Biochemist: A phenylalanine sits on a helix of our target, an HPt domain-containing protein from Flavobacteriaceae, and faces a designed nanobody.

The target sequence is MEKPNLNYINNLSGNDDAFRGKIINTLKKELPKEVKEYYDQIEKGYFTEAAQIIHKIKHKIGIMGMEKSYYLTEEFERNLKNQSADSNAELKVEFNKILSTMQDFVDSL

The starting nanobody is QLQLVESGGGLVQAGGSMRLSCAASGTSLPLFVGWHRQAPGKQRELVAKIFSDATSYDDSVKGRFTISRDNTKNTVYLQMNSLKVEDTAVYYCAALGDHTFRWGYWGQGTQVTVSS

Here is the predicted structure of the unmutated complex.
């Protein structure tokens, strides 16, 4: 199972500890809202809107070093934009696992 | 594809102010954006960066420069106050690449010239 980390965030922050803390606090603030919004949109069948939220979450996946999860998320986003709901069942399950992993990590920070 | 276009450069007297704009097109504005500059004969240097609404500055510009973003206009700004001759440079807007976490997307640059 791919695990998140702070390597990219630390590299981007350098010696600016205040900036690093602001990045982490931004993740703690935004991620729960975005995850909730994703589930609301997907439940209602609003696939284009769900893809827009996935786009935001994808970048957070990337900065937490989850590169395999980033590519899976990109495929899922693309499929939802193309309205390919039936071919998405496996990706949807995997994306739910990614979201749970991200939230656990961010909560532990 | 993400494209970045800088504007707002030009000639300004020392002590003056200037606002640079970096308009993004092709995608929404990335979370990480930075302003870099390259003075004649020097290496390119990062002077300001923004992640969402969090900002960070090089010591040479703290208190004088302000980076900001407007997601509704898909634009990042650099407000430059109390300009010095040493601030003369080509200014570049850059964003992180989706997969590399390196400055992978760059604008064409805009010249800022500060005269005494």
């Amino acid at each position: 199972m791919e695990k998140p980390n702070l390597n990219y965030i630390n590299n981007l922050s350098g010696n600016d500890d205040a900036f690093r803390g602001k990045i982490i606090n931004t993740l703690k603030k935004e991620l729960p809202k975005e995850v909730k919004e994703y589930y609301d949109q997907i439940e209602k069948g609003y696939f284009t809107e769900a893809a827009q939220i996935i786009h935001k979450i994808k970048h957070k996946i990337g900065i937490m070093g989850m590169e395999k999860s980033y590519y899976l998320t990109e495929e899922f986003e693309r499929n939802l934009k193309n309205q390919s709901a039936d071919s998405n069942a496996e990706l949807k399950v995997e994306f739910n696992k990614i979201l749970s992993t991200m939230q656990d990590f961010v909560d532990s920070l | 594809q993400l494209q970045l276009v800088e504007s707002g450069g030009g000639l300004v007297q020392a002590g003056g102010s200037m606002r640079l704009s970096c308009a993004a097109s092709g995608t929404s504005l990335p979370l990480f954006v930075g302003w870099h500059r390259q003075a004649p004969g020097k290496q390119r240097e990062l002077v300001a960066k923004i992640f969402s609404d969090a900002t960070s500055y090089d010591d040479s510009v703290k208190g004088r420069f302000t980076i900001s973003r407007d997601n509704t206009k898909n634009t990042v700004y650099l407000q430059m106050n109390s300009l010095k001759v040493e601030d003369t440079a080509v200014y570049y807007c850059a964003a992180l690449g989706d997969h590399t976490f390196r400055w992978g997307y760059w604008g064409q640059g805009t010249q800022v010239t500060v005269s005494s």

With each chain numbered sequentially, not by an antibody scheme, how do they meet?

Structural biologist: Every structure and binding outcome here is computed, and none is measured. That residue is the target's Phe19, part of a hydrophobic patch with Leu12, Ile23 and Ile63. The nanobody covers it with Phe32 from CDR1 and Phe51 from CDR2, while CDR3 reaches the target's Tyr8, Tyr70 and Tyr71.

Biochemist: What does K49R/F51V do in CDR2?

Structural biologist: It makes a poorer predicted binder than the start. Arg49 keeps lysine's hydrogen bond to the target's Leu12 backbone and adds a salt bridge to Asp16. Val51 still meets target Phe19 and Ile23 but falls short of Thr26 and Ile63. The lost packing may outweigh the new charge pair, though neither mutation is isolated.

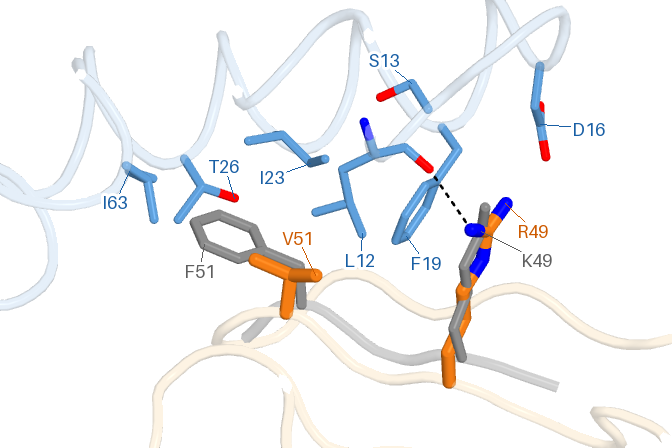
K49R/F51V is shown with old side chains gray, new ones orange, and target residues including Leu12, Asp16, Phe19 and Ile23 blue. Only one of the repeated predictions is pictured each time, with dashes for its possible hydrogen bonds; the text counts only contacts that most of the models share.

Biochemist: And T55M, in the same loop?

Structural biologist: It scores level with the start, which we keep. Threonine only grazes the target's Phe19 and Lys22, and methionine only grazes Phe19, so the longer side chain seems to find little to bury against.

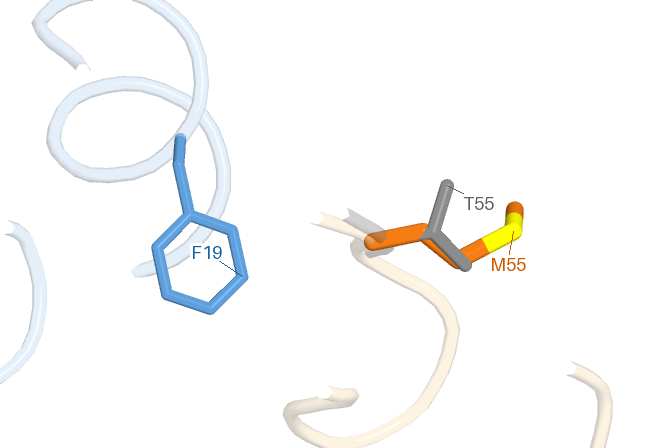
T55M is shown beside the target's Phe19.

Biochemist: How about L31M/F101Y, spanning CDR1 and CDR3?

Structural biologist: Predicted binding is essentially unchanged, so the start stays. Binder residue 31 remains peripheral, near target His59 and Lys60. Tyr101 keeps phenylalanine's contact with the target's Tyr8 but gives up Gly62 and Ile63, at no evident net cost in this pairing.

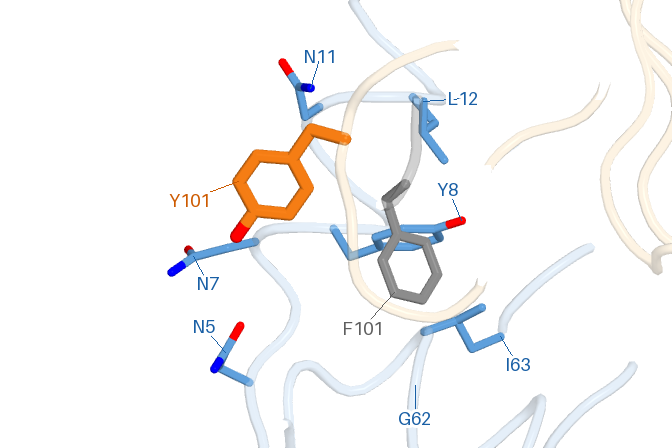
F101Y is shown with target residues including Tyr8, Gly62 and Ile63.

Biochemist: What happens with F51L/D98N, in CDR2 and CDR3?

Structural biologist: That is a predicted loss. Leu51 holds the target's Ile23 and Ile63 but not Phe19 or Thr26, and Asn98 drops aspartate's slight contact with target Tyr70. The binder's Asp53 also ends up near the like-charged Glu30 of the target. Leucine, though hydrophobic, may cover this patch less well than a broad ring.

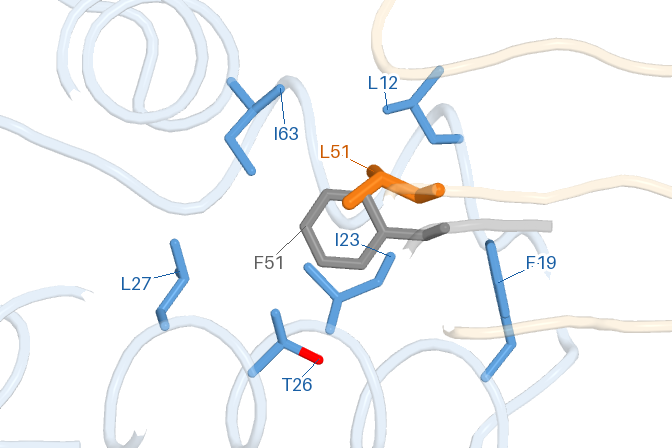
F51L is shown among target residues including Phe19, Ile23, Thr26 and Ile63.

Biochemist: Where does F32D/S52I, in CDR1 and CDR2, land?

Structural biologist: It scores far below the start. No reliable complex emerges, so I can only reason from what is removed. Phe32 lies against the target's Leu12, Phe19, Ile23 and Ile63, and the binder's Ser52 hydrogen-bonds to target Glu30. Burying a carboxylate in that greasy patch is probably costly, although both mutations could contribute.

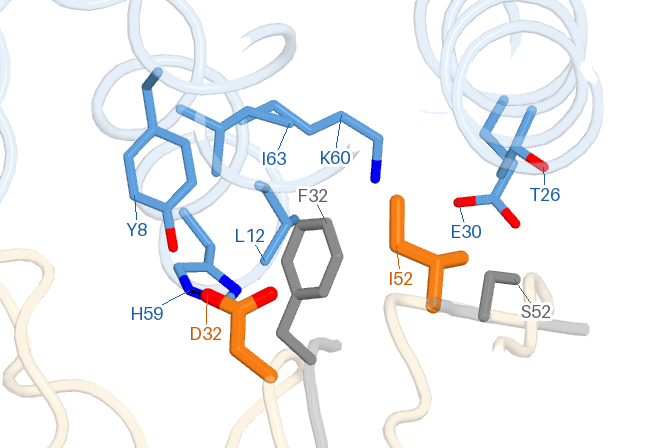
F32D/S52I is shown with target residues including Leu12, Glu30 and Ile63.

Biochemist: And S52G/S56R, both in CDR2?

Structural biologist: This candidate is predicted to bind more weakly, and its placement is too uncertain to describe new contacts. Originally, binder Ser52 hydrogen-bonds to target Glu30, while binder Ser56 bonds to target Asp16 and rests on Phe19. Arginine could complement Asp16 in charge, but may be too bulky here.

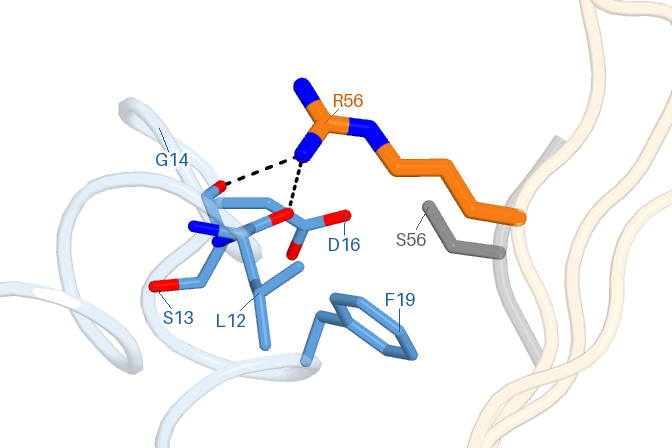
S56R is shown near target residues including Asp16 and Phe19.

Biochemist: What about D98E/F101V in CDR3?

Structural biologist: The prediction is about even with the start, and neither mutation is kept. Glu98 finds no lasting partner, where aspartate brushes target Tyr70. Val101 stays on the target's Tyr8 and trades Gly62 and Ile63 for Asn11. Both mutations may be mild, or their effects may cancel.

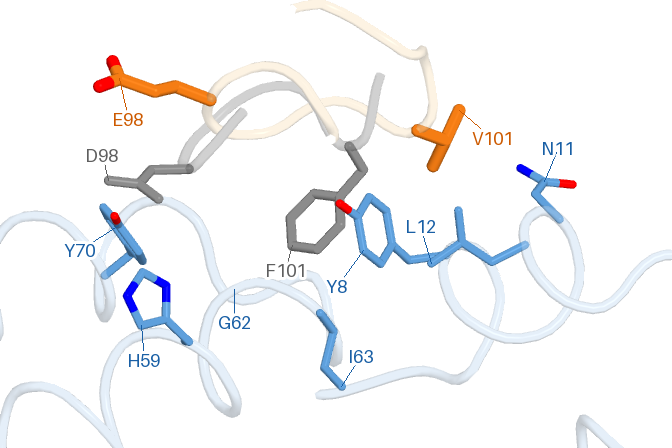
D98E/F101V is shown with target residues including Tyr8, Asn11, His59 and Tyr70.

Biochemist: How does S52N/G97T fare, across CDR2 and CDR3?

Structural biologist: It is a better predicted binder and becomes the best design so far. The mutated residues' own contacts don't explain that: Asn52 loses serine's hydrogen bond to target Glu30, and binder residue 97 has no consistent contact before or after. However, the neighbouring Asp98 now packs against the target's His59 and hydrogen-bonds to it, suggesting an indirect effect on loop shape.

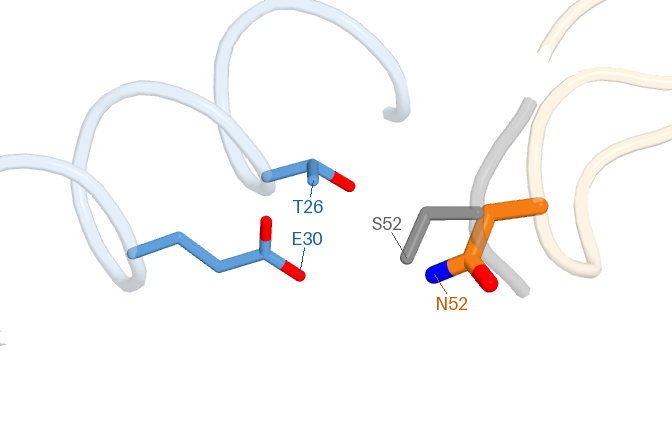
S52N is shown beside the target's Thr26 and Glu30.

Biochemist: With that pair carried forward, what does F32Y/S56I do?

Structural biologist: It brings a large predicted loss, with no trustworthy docking arrangement. Tyrosine adds a hydroxyl to a ring that otherwise sits among the target's Leu12, Ile23 and Ile63, while isoleucine removes the hydroxyl that bonds to target Asp16. Either mismatch in polarity could be responsible.

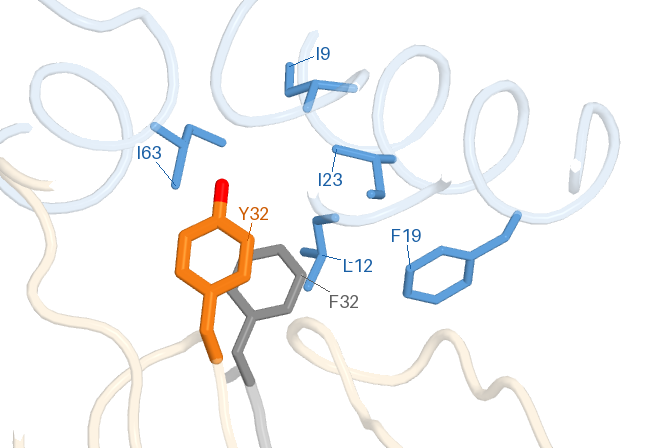
F32Y is shown with the target's Ile9, Leu12, Phe19, Ile23 and Ile63.

Biochemist: And H99V alone, in CDR3?

Structural biologist: It scores above the best design so far and takes its place. Histidine leans on the target's Tyr70 and Tyr71. Valine keeps both, adds packing with target Glu67, and makes a backbone hydrogen bond to target Tyr8. A compact, branched side chain appears to seat better here, even though the binder's Asp98 loses its packing against target His59.

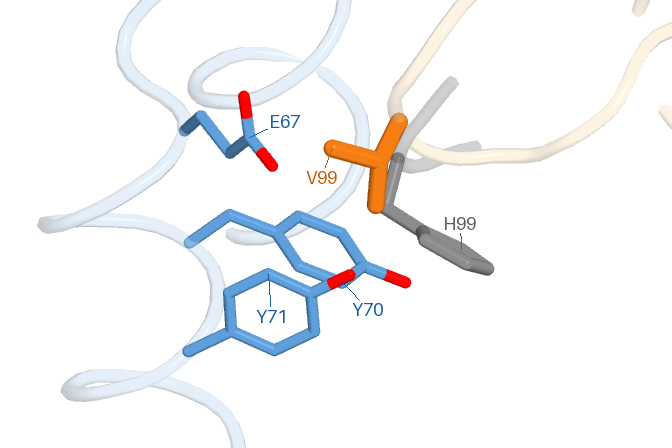
H99V is shown against the target's Glu67, Tyr70 and Tyr71.

Biochemist: Back in CDR2, what follows from F51T?

Structural biologist: Weaker predicted binding, so Phe51 stays. The ring spans the target's Phe19, Ile23 and Thr26, whereas threonine reaches only Phe19. This single mutation isolates the position, and it agrees with the valine and leucine candidates in suggesting that a large hydrophobic surface matters.

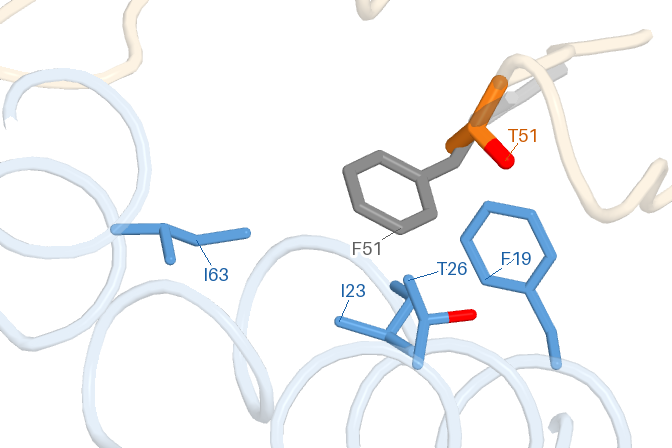
F51T is shown with the target's Phe19, Ile23, Thr26 and Ile63.

Biochemist: What does T100V do in CDR3?

Structural biologist: It leaves predicted binding about where it is and isn't adopted. Threonine only skims the target's Tyr8, and valine makes no regular contact. The backbone hydrogen bond from binder Val99 to target Tyr8 also disappears, so that bond is probably not essential.

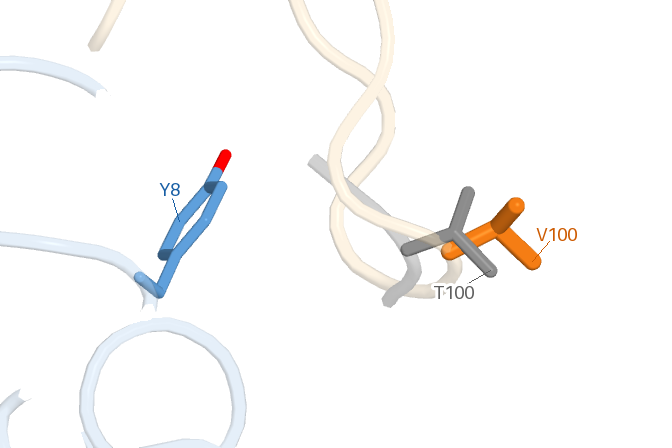
T100V is shown near the target's Tyr8.

Biochemist: How about T55G/D98E, in CDR2 and CDR3?

Structural biologist: That candidate is predicted to bind more tightly, and both mutations go forward. Binder residue 55 stays marginal, near target Asp16 and Phe19. Asp98 at this stage engages only the target's Tyr70, while the longer Glu98 packs against and hydrogen-bonds to both His59 and Tyr70. The binder's Leu31 also settles onto that histidine. Extra reach is a plausible cause, but glycine may contribute, and D98E gives no gain in its earlier pairing with F101V.

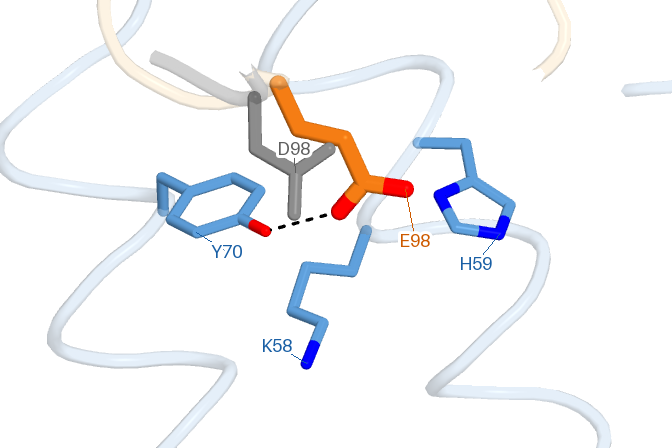
D98E is shown with the target's Lys58, His59 and Tyr70.

Biochemist: From there, what about L31S/G55Y?

Structural biologist: It is a much poorer predicted binder. Ser31 hardly reaches the target's His59, which leucine packs against, and Tyr55, like glycine, makes only glancing contacts. The binder's Glu98 also loses its hydrogen bond to target Tyr70. Lost packing or lost glycine flexibility could matter, and this pair cannot separate them.

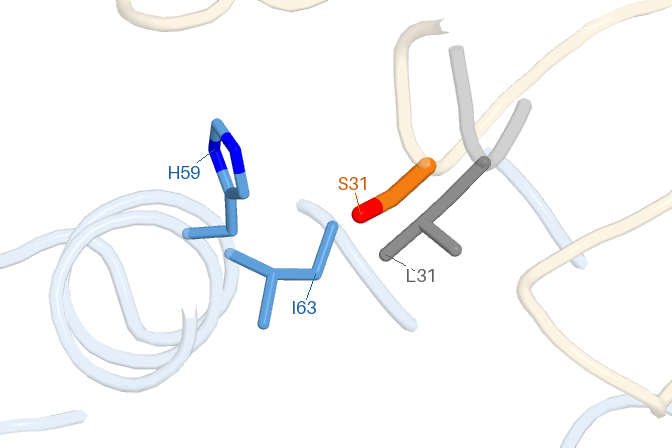
L31S is shown beside the target's His59 and Ile63.

Biochemist: And S56T/F101L?

Structural biologist: It scores below the best design so far. Thr56 preserves serine's contacts with target Asp16 and Phe19. Leu101 keeps the target's Tyr8 and Leu12 but swaps Ile63 for Asn11, and the binder's Glu98 lets go of target Tyr70. That points tentatively toward CDR3 as the source of the loss.

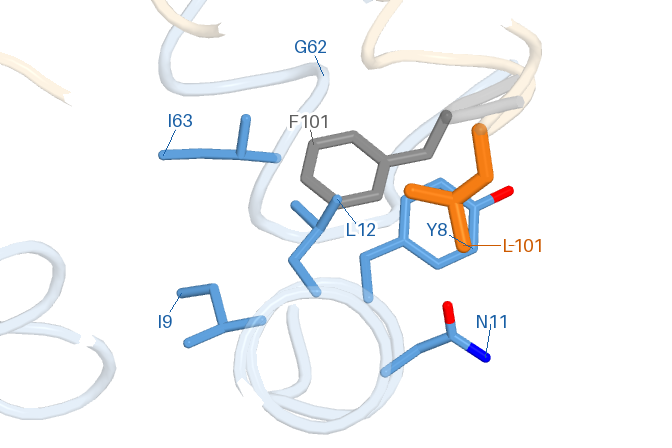
F101L is shown with target residues including Tyr8, Asn11, Leu12 and Ile63.

Biochemist: What comes of N52Y/F101I?

Structural biologist: A predicted loss. Tyr52 makes more contact than asparagine, lying against the target's Thr26 and Glu30 and hydrogen-bonding to the latter. Ile101, meanwhile, keeps target Tyr8 and picks up Asn11 but leaves Leu12 and Ile63. New contacts at the polar rim may not repay those surrendered on the hydrophobic patch.

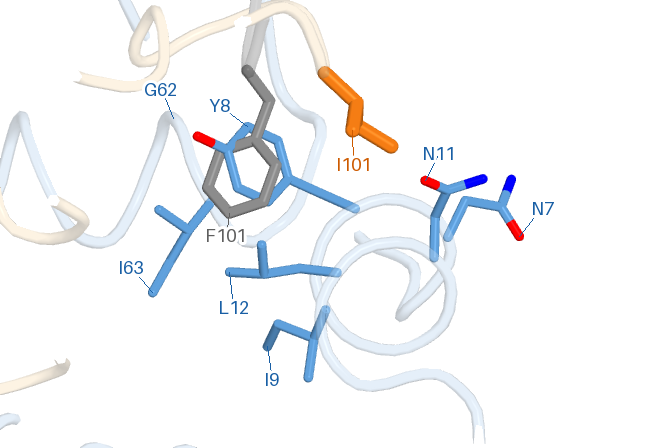
F101I is shown among target residues including Tyr8, Asn11, Leu12 and Ile63.

Biochemist: How does V99L/T100P compare, in CDR3?

Structural biologist: It roughly ties with the best design so far in the predictions and isn't kept. Leu99 meets the same target residues as valine, Glu67, Tyr70 and Tyr71. Pro100 has no stable contact, but threonine has very little to lose.

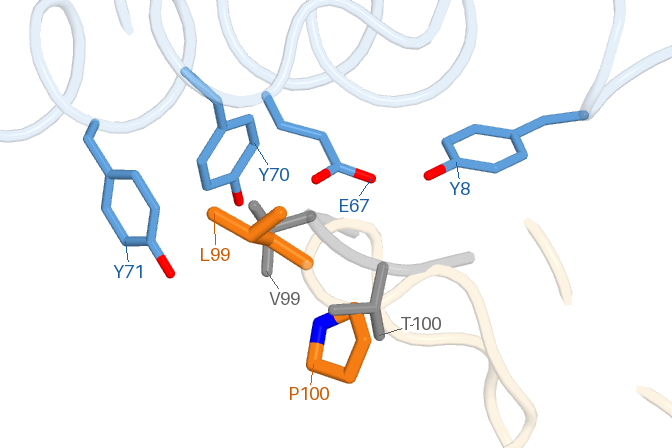
V99L/T100P is shown with the target's Tyr8, Glu67, Tyr70 and Tyr71.

Biochemist: What about F32A/F101V?

Structural biologist: Binding is predicted to weaken. Ala32 scarcely reaches the target's Leu12 and abandons Ile23 and Ile63, while Val101 also gives up target Ile63, gaining Asn11. The binder's Glu98 loses its hydrogen bonds too. Shrinking both rings probably leaves the patch underfilled.

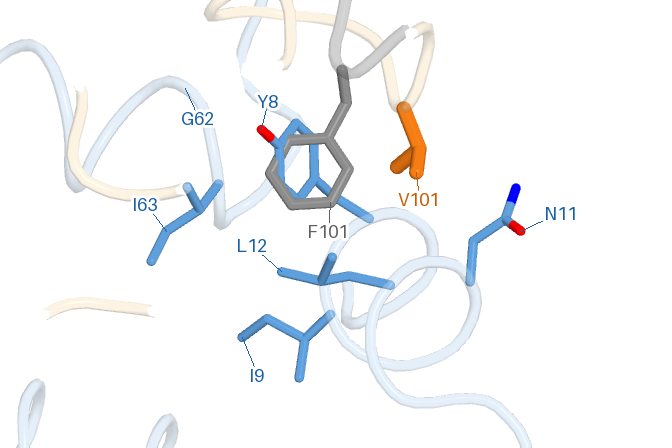
F101V is shown near target residues including Tyr8, Asn11, Leu12 and Ile63.

Biochemist: And V99L by itself?

Structural biologist: It is a poorer predicted binder, so valine remains. Leucine retains the target's Glu67, Tyr70 and Tyr71 and even adds a backbone hydrogen bond to Tyr8. The contacts explain neither the loss nor its absence alongside T100P.

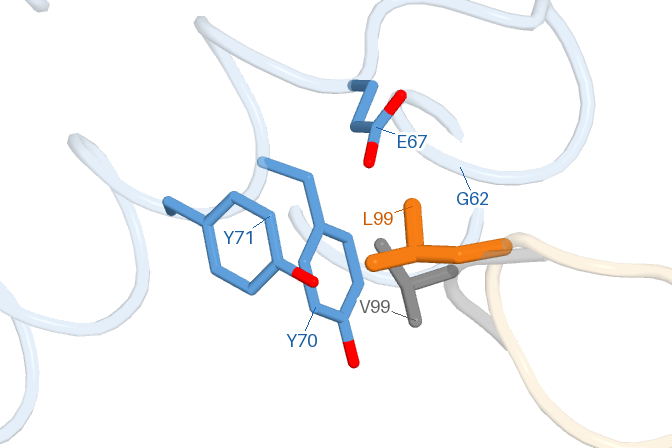
V99L is shown with the target's Gly62, Glu67, Tyr70 and Tyr71.

Biochemist: Which design is best overall?

Structural biologist: The one carrying S52N/T55G/G97T/D98E/H99V. It scores far above the start, and its interface is predicted with confidence.

Its sequence is QLQLVESGGGLVQAGGSMRLSCAASGTSLPLFVGWHRQAPGKQRELVAKIFNDAGSYDDSVKGRFTISRDNTKNTVYLQMNSLKVEDTAVYYCAALTEVTFRWGYWGQGTQVTVSS

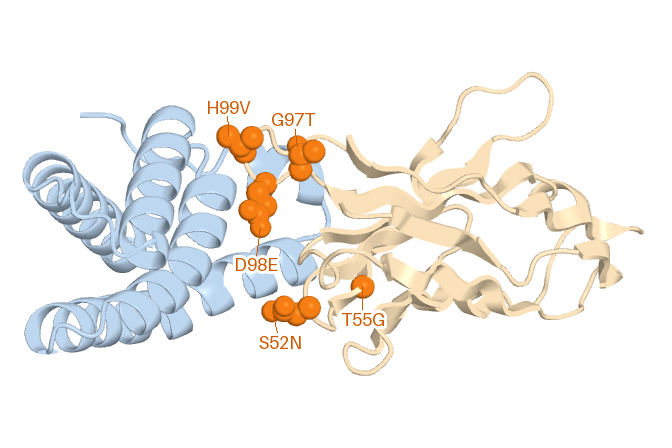
The whole final complex is shown with the target pale blue, the binder pale orange, and side chains that differ from the start as orange spheres.

Biochemist: So what does this target want from a binder?

Structural biologist: The predictions favor phenylalanines at binder positions 32, 51 and 101, covering the target's Tyr8, Leu12, Phe19, Ile23 and Ile63. The evidence is cleanest at 51. The others change only in pairs, and 101 tolerates tyrosine or valine in early candidates.

Around that core, they favor polar groups with nearby partners: binder Lys49 on the target's Leu12 backbone, a small hydroxyl-bearing Ser56 on target Asp16, and Glu98 bridging target His59 and Tyr70. Compact Val99 suits the target's Glu67, Tyr70 and Tyr71, and binder Leu31 covers target His59. The binder's Asn52, Gly55 and Thr97 accompany gains with little direct contact, so any help is probably indirect.

They disfavor shrinking the binder's Phe51, and candidates with a polar or tiny residue at 32, a bulky one at 56, or serine at 31 together with tyrosine at 55. An extra salt bridge or hydrogen bond at the rim is not predicted to rescue a candidate that gives up central aromatic packing.